Minibinder substitutions against an ArsR family regulator

The target was a DNA-binding transcriptional regulator of the ArsR family from Alphaproteobacteria.

Target sequence: MDTNEAIEAFGALSHPGRIAIFRLLVAAGPEGLAAGRIGEQLGQKQNTTSVNLSVLERSGLVSSQRDGRQVIYWANFEAVGGLVAFLLEDCCGSRSEACAPVAEILARPSIPQTEPVC

Starting minibinder, the first reference: SPELEQELEAVEDLIEETKAHQEFLPQFFADAIANLSRRIAARVPSPRGAARLIKPVTNFLLDIEEAIKQQLKQDLKDARRRHRRVKRAIAAQ

Predicted starting complex, target first:
Amino acid sequence: MDTNEAIEAFGALSHPGRIAIFRLLVAAGPEGLAAGRIGEQLGQKQNTTSVNLSVLERSGLVSSQRDGRQVIYWANFEAVGGLVAFLLEDCCGSRSEACAPVAEILARPSIPQTEPVC
Amino acid sequence: SPELEQELEAVEDLIEETKAHQEFLPQFFADAIANLSRRIAARVPSPRGAARLIKPVTNFLLDIEEAIKQQLKQDLKDARRRHRRVKRAIAAQ
């Protein structure tokens, strides 16, 4: 992950509607949710939800797959891990011993990076 | 024309969402910085040692926030220009 990818990821998350979608998808786990369900649960207009999902997907934070007539979205935990790794590398100049305490802190989630049960 | 009315609604939504993004941006980064600083301070007993870790992380996140802020300013400017174009096209019908 490079600096431009990190800016895109943080840009995607720093919007109130998009962080709400992302948290909902993290809670939904690997099964994900259809776009209509996301908009319904958050009280967002369908067009707004579609645009926000597109931004999240382009940033790599969300993935999708067609399931019949609907598209199912889920949080991409590997991308979240990549963002955390980039933060550690850029802030510490890739000196792992200098950033070991920061790595330990970031490995304990304030934003979930693992599936809800496993 | 239904096409122009759909485009008008889309650009108005884009402006509203961009403004919401601009308003939320400082709170998002302030909360992220505060949370991370608190966690570092809790695990690093030396105040000087904690500060040496907190400072570069804070500066990095503030640089990211600034980049997004500038992009949002440009995005809003572009969306408003598009809004004027669509309104003129509707008026010309």

All structures were generated computationally, and all effects on binding were predicted from them rather than measured.

Mutant 1. When I68V was introduced into the reference, predicted binding declined sharply. Ile68, on the binder's second helix, had rested against target Phe10 and Gly11, whereas the valine mutant could not be placed reliably on the target. Valine is shorter by a single carbon, so the full reach of isoleucine may have been needed over a glycine, which has no side chain to meet it halfway.

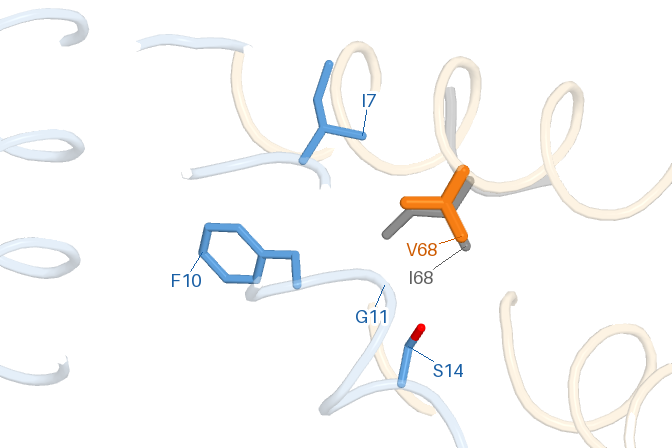
I68V beside target Phe10 and Gly11, with the old side chain in gray, the new one in orange and target residues in blue. Throughout, dashed lines are the polar contacts of just the one model drawn; a bond that most other predictions lack is treated as absent in the text.

Mutant 2. For H21N, binding was expected to fall steeply. His21, on the binder's first helix, had hydrogen-bonded to target Ser14, Arg18 and the backbone of Gly11 while lying against Gly11, Ser14 and His15. Asparagine gave no dependable bound structure. Its amide can form hydrogen bonds, but probably lacked the reach and packing surface of the histidine ring.

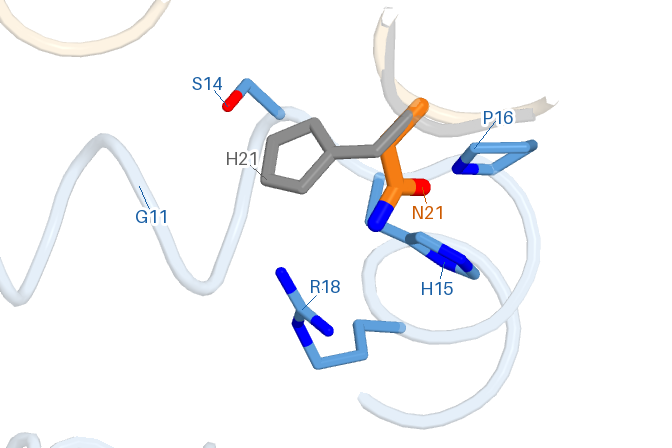
H21N, laid onto the reference pose, with target Gly11, Ser14, His15 and Arg18.

Mutant 3. Engineered into the reference, F24Y roughly preserved predicted binding and was not carried forward. On the binder's first helix, tyrosine covered target Ser14, His15, Pro16 and Ile19 just as phenylalanine had, and binder Leu53 picked up a contact with target Ala98. The shared aromatic ring seemed to do the work, with the hydroxyl merely tolerated.

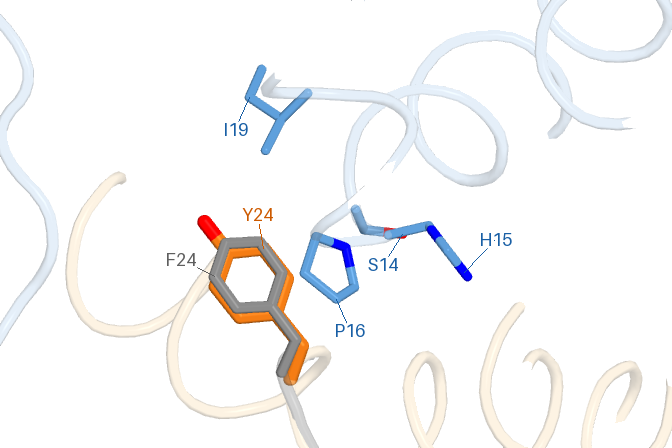
F24Y with target Ser14, His15, Pro16 and Ile19.

Mutant 4. Modeling suggested that, upon F24Q, the binder lost much of its affinity. The ring that had covered target Ser14, His15, Pro16 and Ile19 was gone, and no convincing complex emerged. A flexible, polar amide was presumably a poor partner for the nonpolar faces of proline and isoleucine.

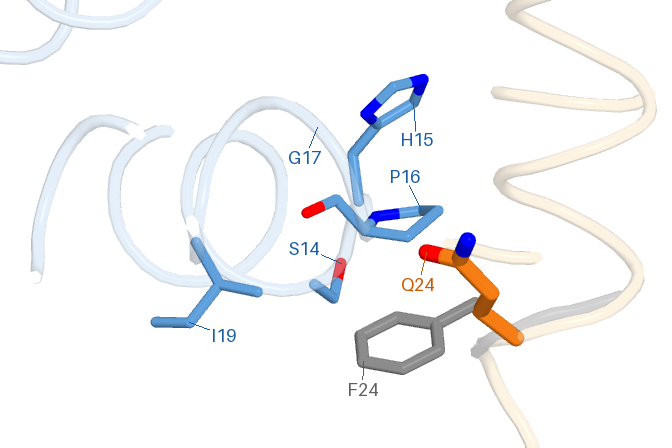
F24Q, superimposed on the reference pose, with target Ser14, His15, Pro16 and Ile19.

Mutant 5. When A20I was introduced, predicted binding held about steady, and the reference kept alanine. Ala20, on the binder's first helix, had only grazed target His15 and Pro16. Isoleucine settled against both, but a backbone hydrogen bond between binder Glu17 and target His15 disappeared. The gain and the loss may have offset each other.

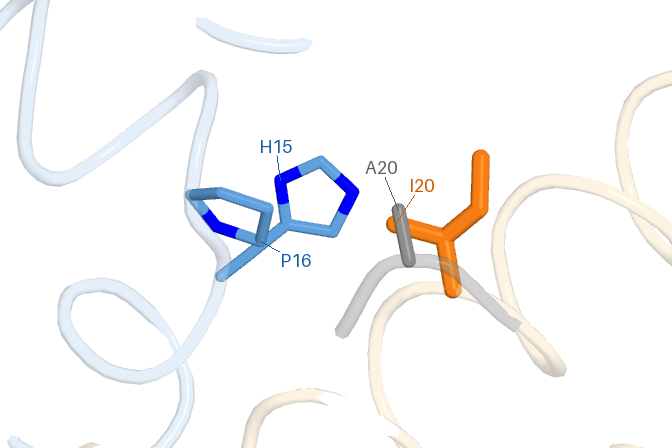
A20I beside target His15 and Pro16.

Mutant 6. For F28H, the model expected a large fall in binding. Phe28, on the binder's first helix, had pressed against target Leu13 and Ser14, and with histidine the binder's placement became uncertain. Histidine is aromatic but smaller and more polar, which suggested that a ring alone was insufficient beside the target's leucine.

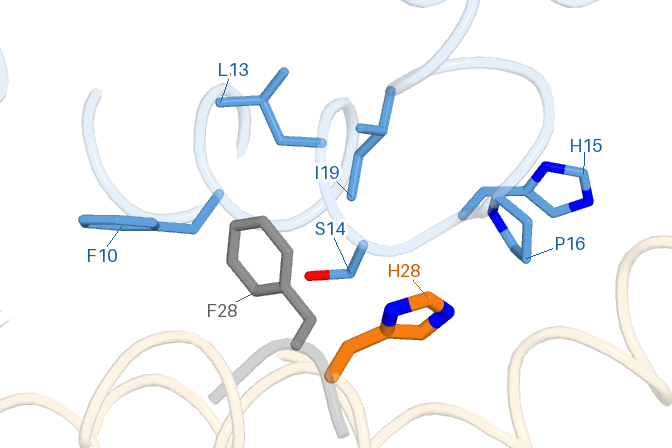
F28H with target Phe10, Leu13 and Ser14.

Mutant 7. Built into the reference, L25I greatly loosened predicted binding. Leu25, on the binder's first helix, had made only glancing contact with target Ser14, and the mutant yielded no trustworthy complex. So slight a contact did not explain the loss. Isoleucine branches closer to the backbone and may have disturbed the helix between binder Phe24 and Phe28.

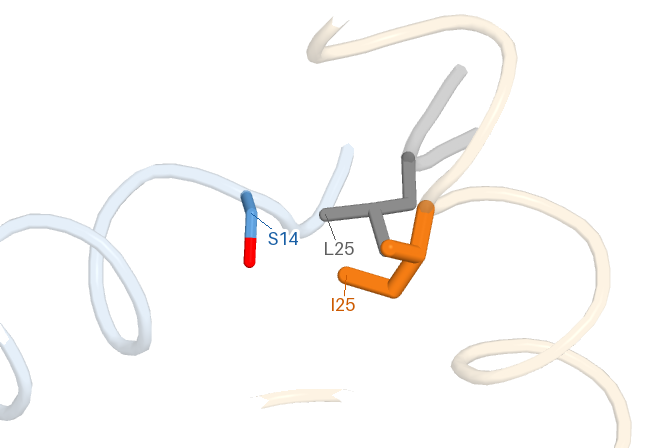
L25I near target Ser14.

Mutant 8. Modeling suggested that H21Y cost the binder a great deal of affinity. No reliable arrangement replaced the hydrogen bonds from binder His21 to target Gly11, Ser14 and Arg18. Since both the smaller asparagine and the larger tyrosine fared badly, the site appeared to depend on histidine's particular size and the placement of its ring nitrogens.

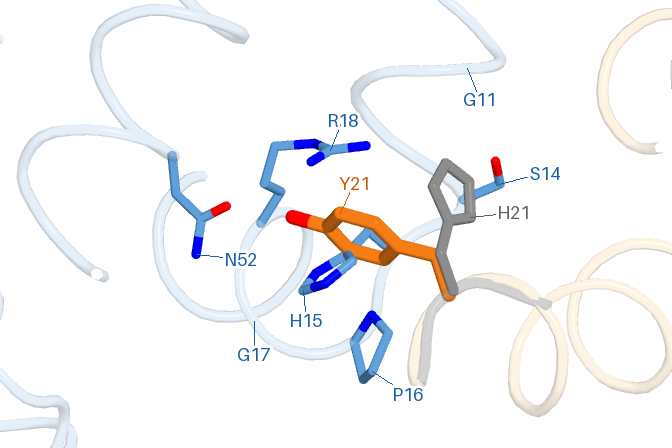
H21Y, laid onto the reference pose, with target Gly11, Ser14, His15 and Arg18.

Mutant 9. When E17Q was introduced, computed binding declined severely. Glu17, on the binder's first helix, had hydrogen-bonded to target His15 and leaned on Thr48, while the glutamine mutant had no well-defined position on the target. Glutamine keeps nearly the same shape without the negative charge, so that charge probably mattered near target His15 and Arg18.

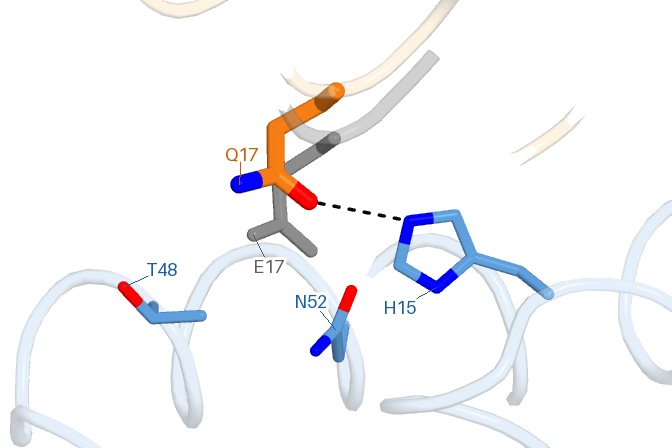
E17Q with target His15, Thr48 and Asn52.

Mutant 10. For F28L, binding was predicted to drop far below that of the reference. Leucine kept binder position 28 hydrophobic, yet gave no credible complex in which to follow the contacts with target Leu13 and Ser14. Taken with F28H, this implied a need for a side chain that was at once broad, flat and nonpolar.

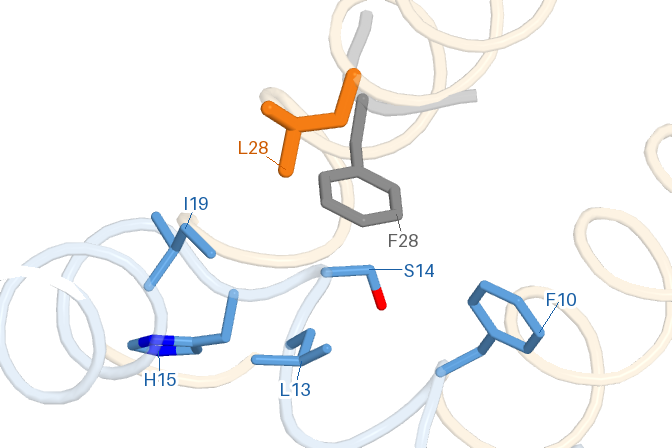
F28L, superimposed on the reference pose, with target Phe10, Leu13 and Ser14.

Mutant 11. Engineered into the reference, V44W left predicted binding about the same and was not kept. Val44, in a binder loop, had brushed target Pro101, and tryptophan made fuller contact with it. Aromatic rings often sit well against proline, but the added surface seemed to count for little from this loop.

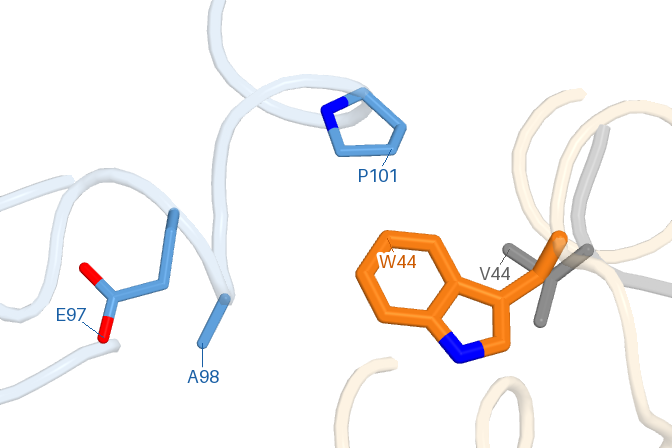
V44W with target Glu97, Ala98 and Pro101.

Mutant 12. Modeling suggested that, upon I40V, the binder more or less retained its affinity, and the reference stayed as it was. Ile40, on the binder's first helix, had touched target Ile105, while valine made no lasting target contact. The same shortening had been costly at binder position 68, so this contact was probably peripheral.

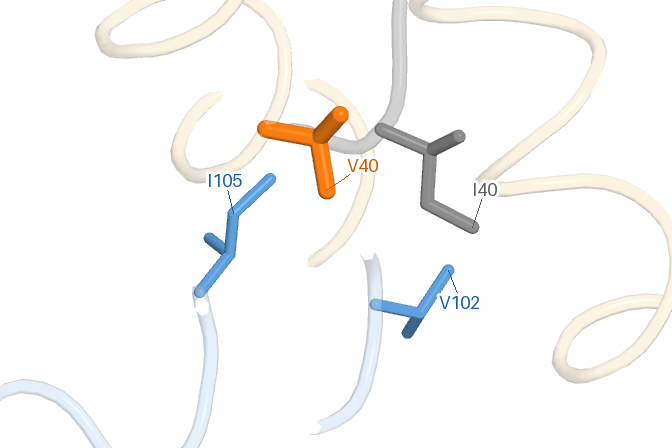
I40V near target Val102 and Ile105.

Mutant 13. When P56H was introduced, predicted binding improved, and this mutant became the reference. Pro56, in the binder's second helix, had scarcely reached Cys91 in a target loop, whereas histidine lay against it. Proline also lacks the backbone amide hydrogen that a regular helix uses. The gain could have come from the fuller contact, a better-formed helix or both.

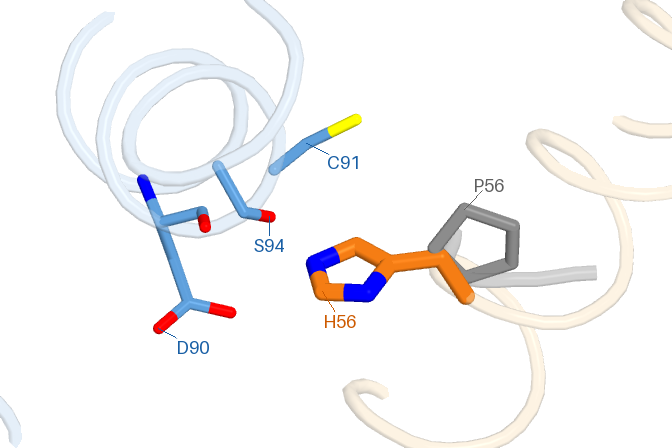
P56H with target Asp90, Cys91 and Ser94.

Mutant 14. For E17H, made on the reference that now carried P56H, binding was expected to fall sharply. Histidine hydrogen-bonded to target His15 and Arg18 and rested on His15, but gave up glutamate's contact with Thr48. Elsewhere, binder Asp13 lost its salt bridge to target Lys45, and binder Val44 its contact with target Pro101. As with E17Q, removal of the negative charge was a plausible cause, and the new hydrogen bonding did not compensate.

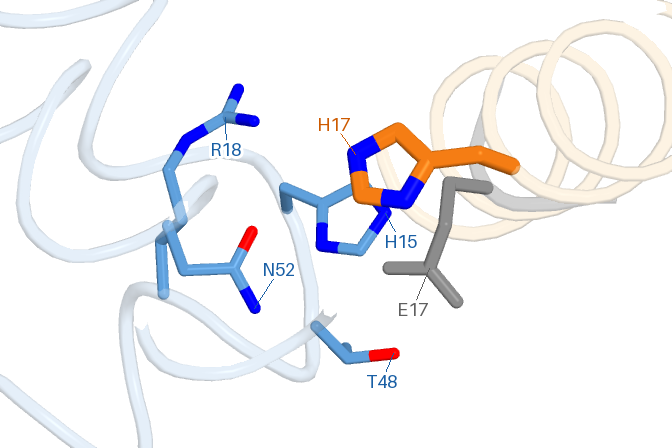
E17H with target His15, Arg18 and Thr48.

Mutant 15. Placed in the reference, I68M weakened predicted binding drastically. Binder Ile68 had fitted against target Phe10 and Gly11, and with methionine the bound arrangement was unresolved. Methionine is hydrophobic but longer, unbranched and more flexible. Together with I68V, the result pointed to a requirement for isoleucine's shape as well as its nonpolar character.

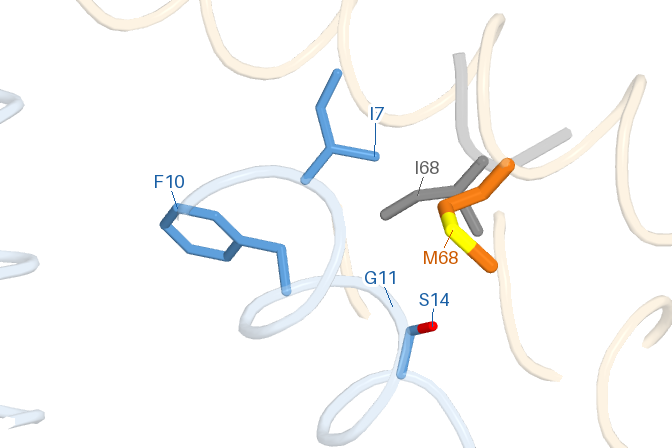
I68M with target Ile7, Phe10, Gly11 and Ser14.

Mutant 16. Modeling suggested that, upon F24M, the binder suffered a large loss of affinity. Methionine produced no dependable fit where binder Phe24 had spanned target Ser14, His15, Pro16 and Ile19. Of the replacements tried there, only tyrosine was tolerated, so an aromatic face seemed to matter more than hydrophobicity alone.

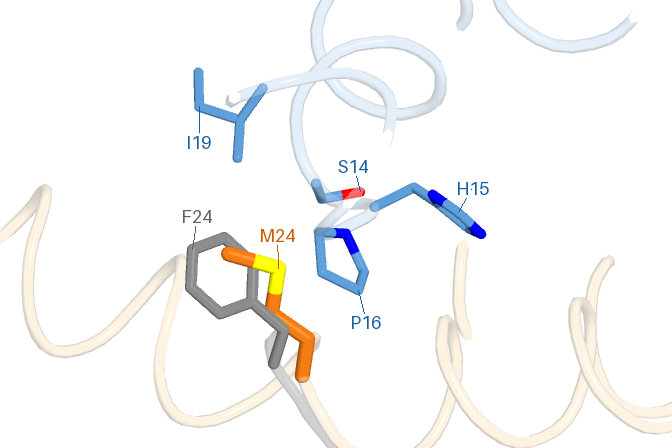
F24M beside target Ser14, His15, Pro16 and Ile19.

Mutant 17. When F29V was introduced, predicted binding declined, though less severely than with the substitutions at position 28. Phe29, on the binder's first helix, had met target Phe10, and valine kept no consistent contact with the target. A salt bridge appeared between binder Glu9 and target Lys45, but apparently could not make up for the lost aromatic packing.

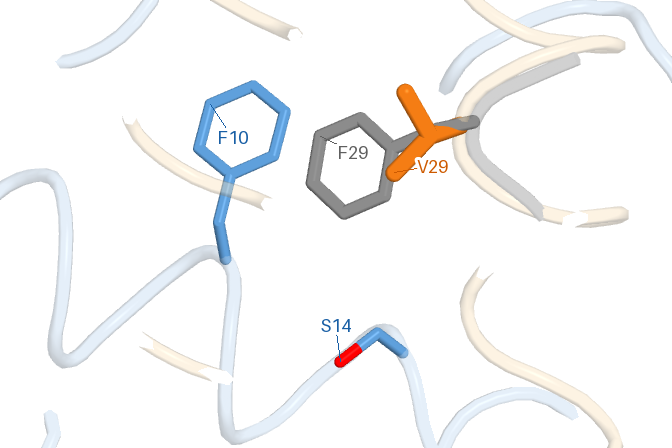
F29V with target Phe10 and Ser14.

Mutant 18. For N35L, the model expected binding to rise, and the substitution joined P56H in the reference. Neither asparagine nor leucine at this position on the binder's first helix held a steady contact with the target, so the contacts did not explain the gain. Leucine favors helices more than asparagine does and may have stabilized the binder itself.

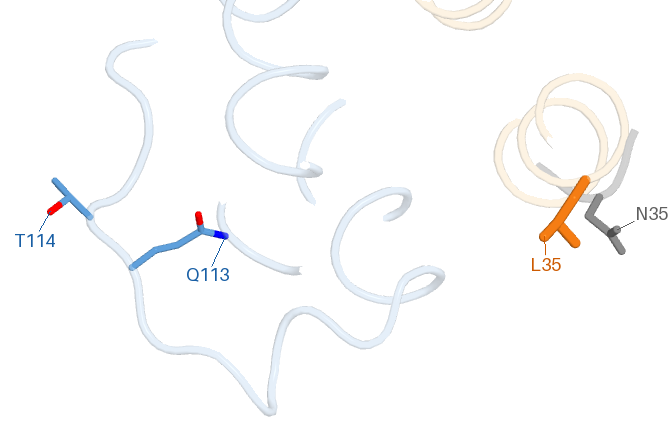
N35L with target Gln113 and Thr114.

Mutant 19. Engineered into the reference, F60K greatly tightened predicted binding and was kept. Phe60, on the binder's second helix, had lain against target Phe86 and Leu87. Lysine still touched Leu87 and added hydrogen bonds to the backbone of target Phe86 and Glu89. Binder His56 also gained a hydrogen bond to the Glu89 backbone, and binder Ile64 came against Phe86. Lysine probably suited this spot because a target helix gives way to a loop there, leaving backbone carbonyls available to its amino group while its hydrocarbon stem covers the leucine.

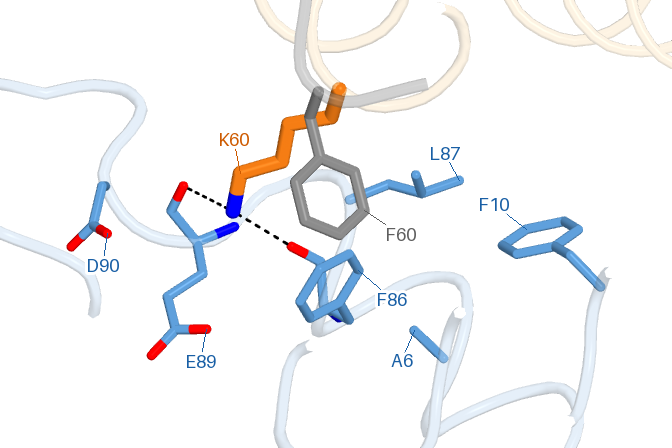
F60K with target Phe86, Leu87, Glu89 and Asp90.

The best design overall was N35L/P56H/F60K, which had a confidently modeled interface and was predicted to bind far better than the start.

Final sequence: SPELEQELEAVEDLIEETKAHQEFLPQFFADAIALLSRRIAARVPSPRGAARLIKHVTNKLLDIEEAIKQQLKQDLKDARRRHRRVKRAIAAQ

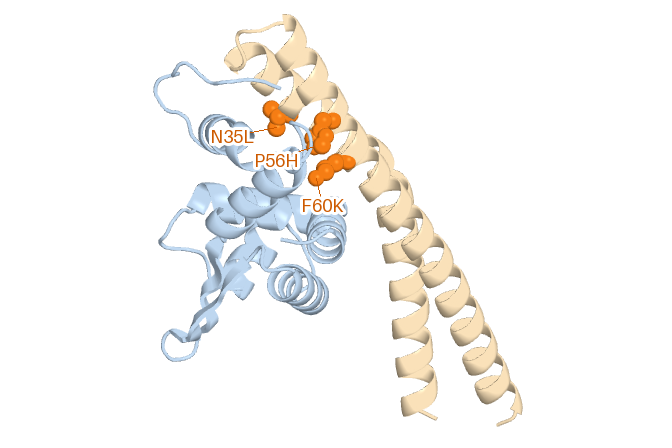
The whole final complex, with the target in pale blue, the binder in pale orange and the side chains of N35L/P56H/F60K as orange spheres.

Against the target stretch from Phe10 to Ile19, the predictions favored closely specified binder side chains: a negatively charged Glu17 beside target His15, His21 for hydrogen bonds to target Gly11 and Ser14, and phenylalanine or tyrosine at position 24 over target Pro16 and Ile19. They also favored binder Phe28 and Phe29 around target Phe10 and Leu13, and binder Ile68 over target Phe10 and Gly11. Binder Leu61, Ile64 and Ala67 completed the packing around target Ile7 and Phe10, but were not varied.

Against target Phe86 to Cys91, the predictions favored side chains that could both pack and hydrogen-bond to the backbone, as binder His56 and Lys60 did in the final design. Leucine was preferred to asparagine at binder position 35 despite having no steady target contact. Extra bulk at binder positions 20 and 44 brought no clear benefit, and trimming position 40 carried no clear cost. The predictions argued against neutralizing Glu17, resizing His21 or giving up the large aromatic rings at 24, 28 and 29, and against even conservative substitutions at binder Leu25 and Ile68.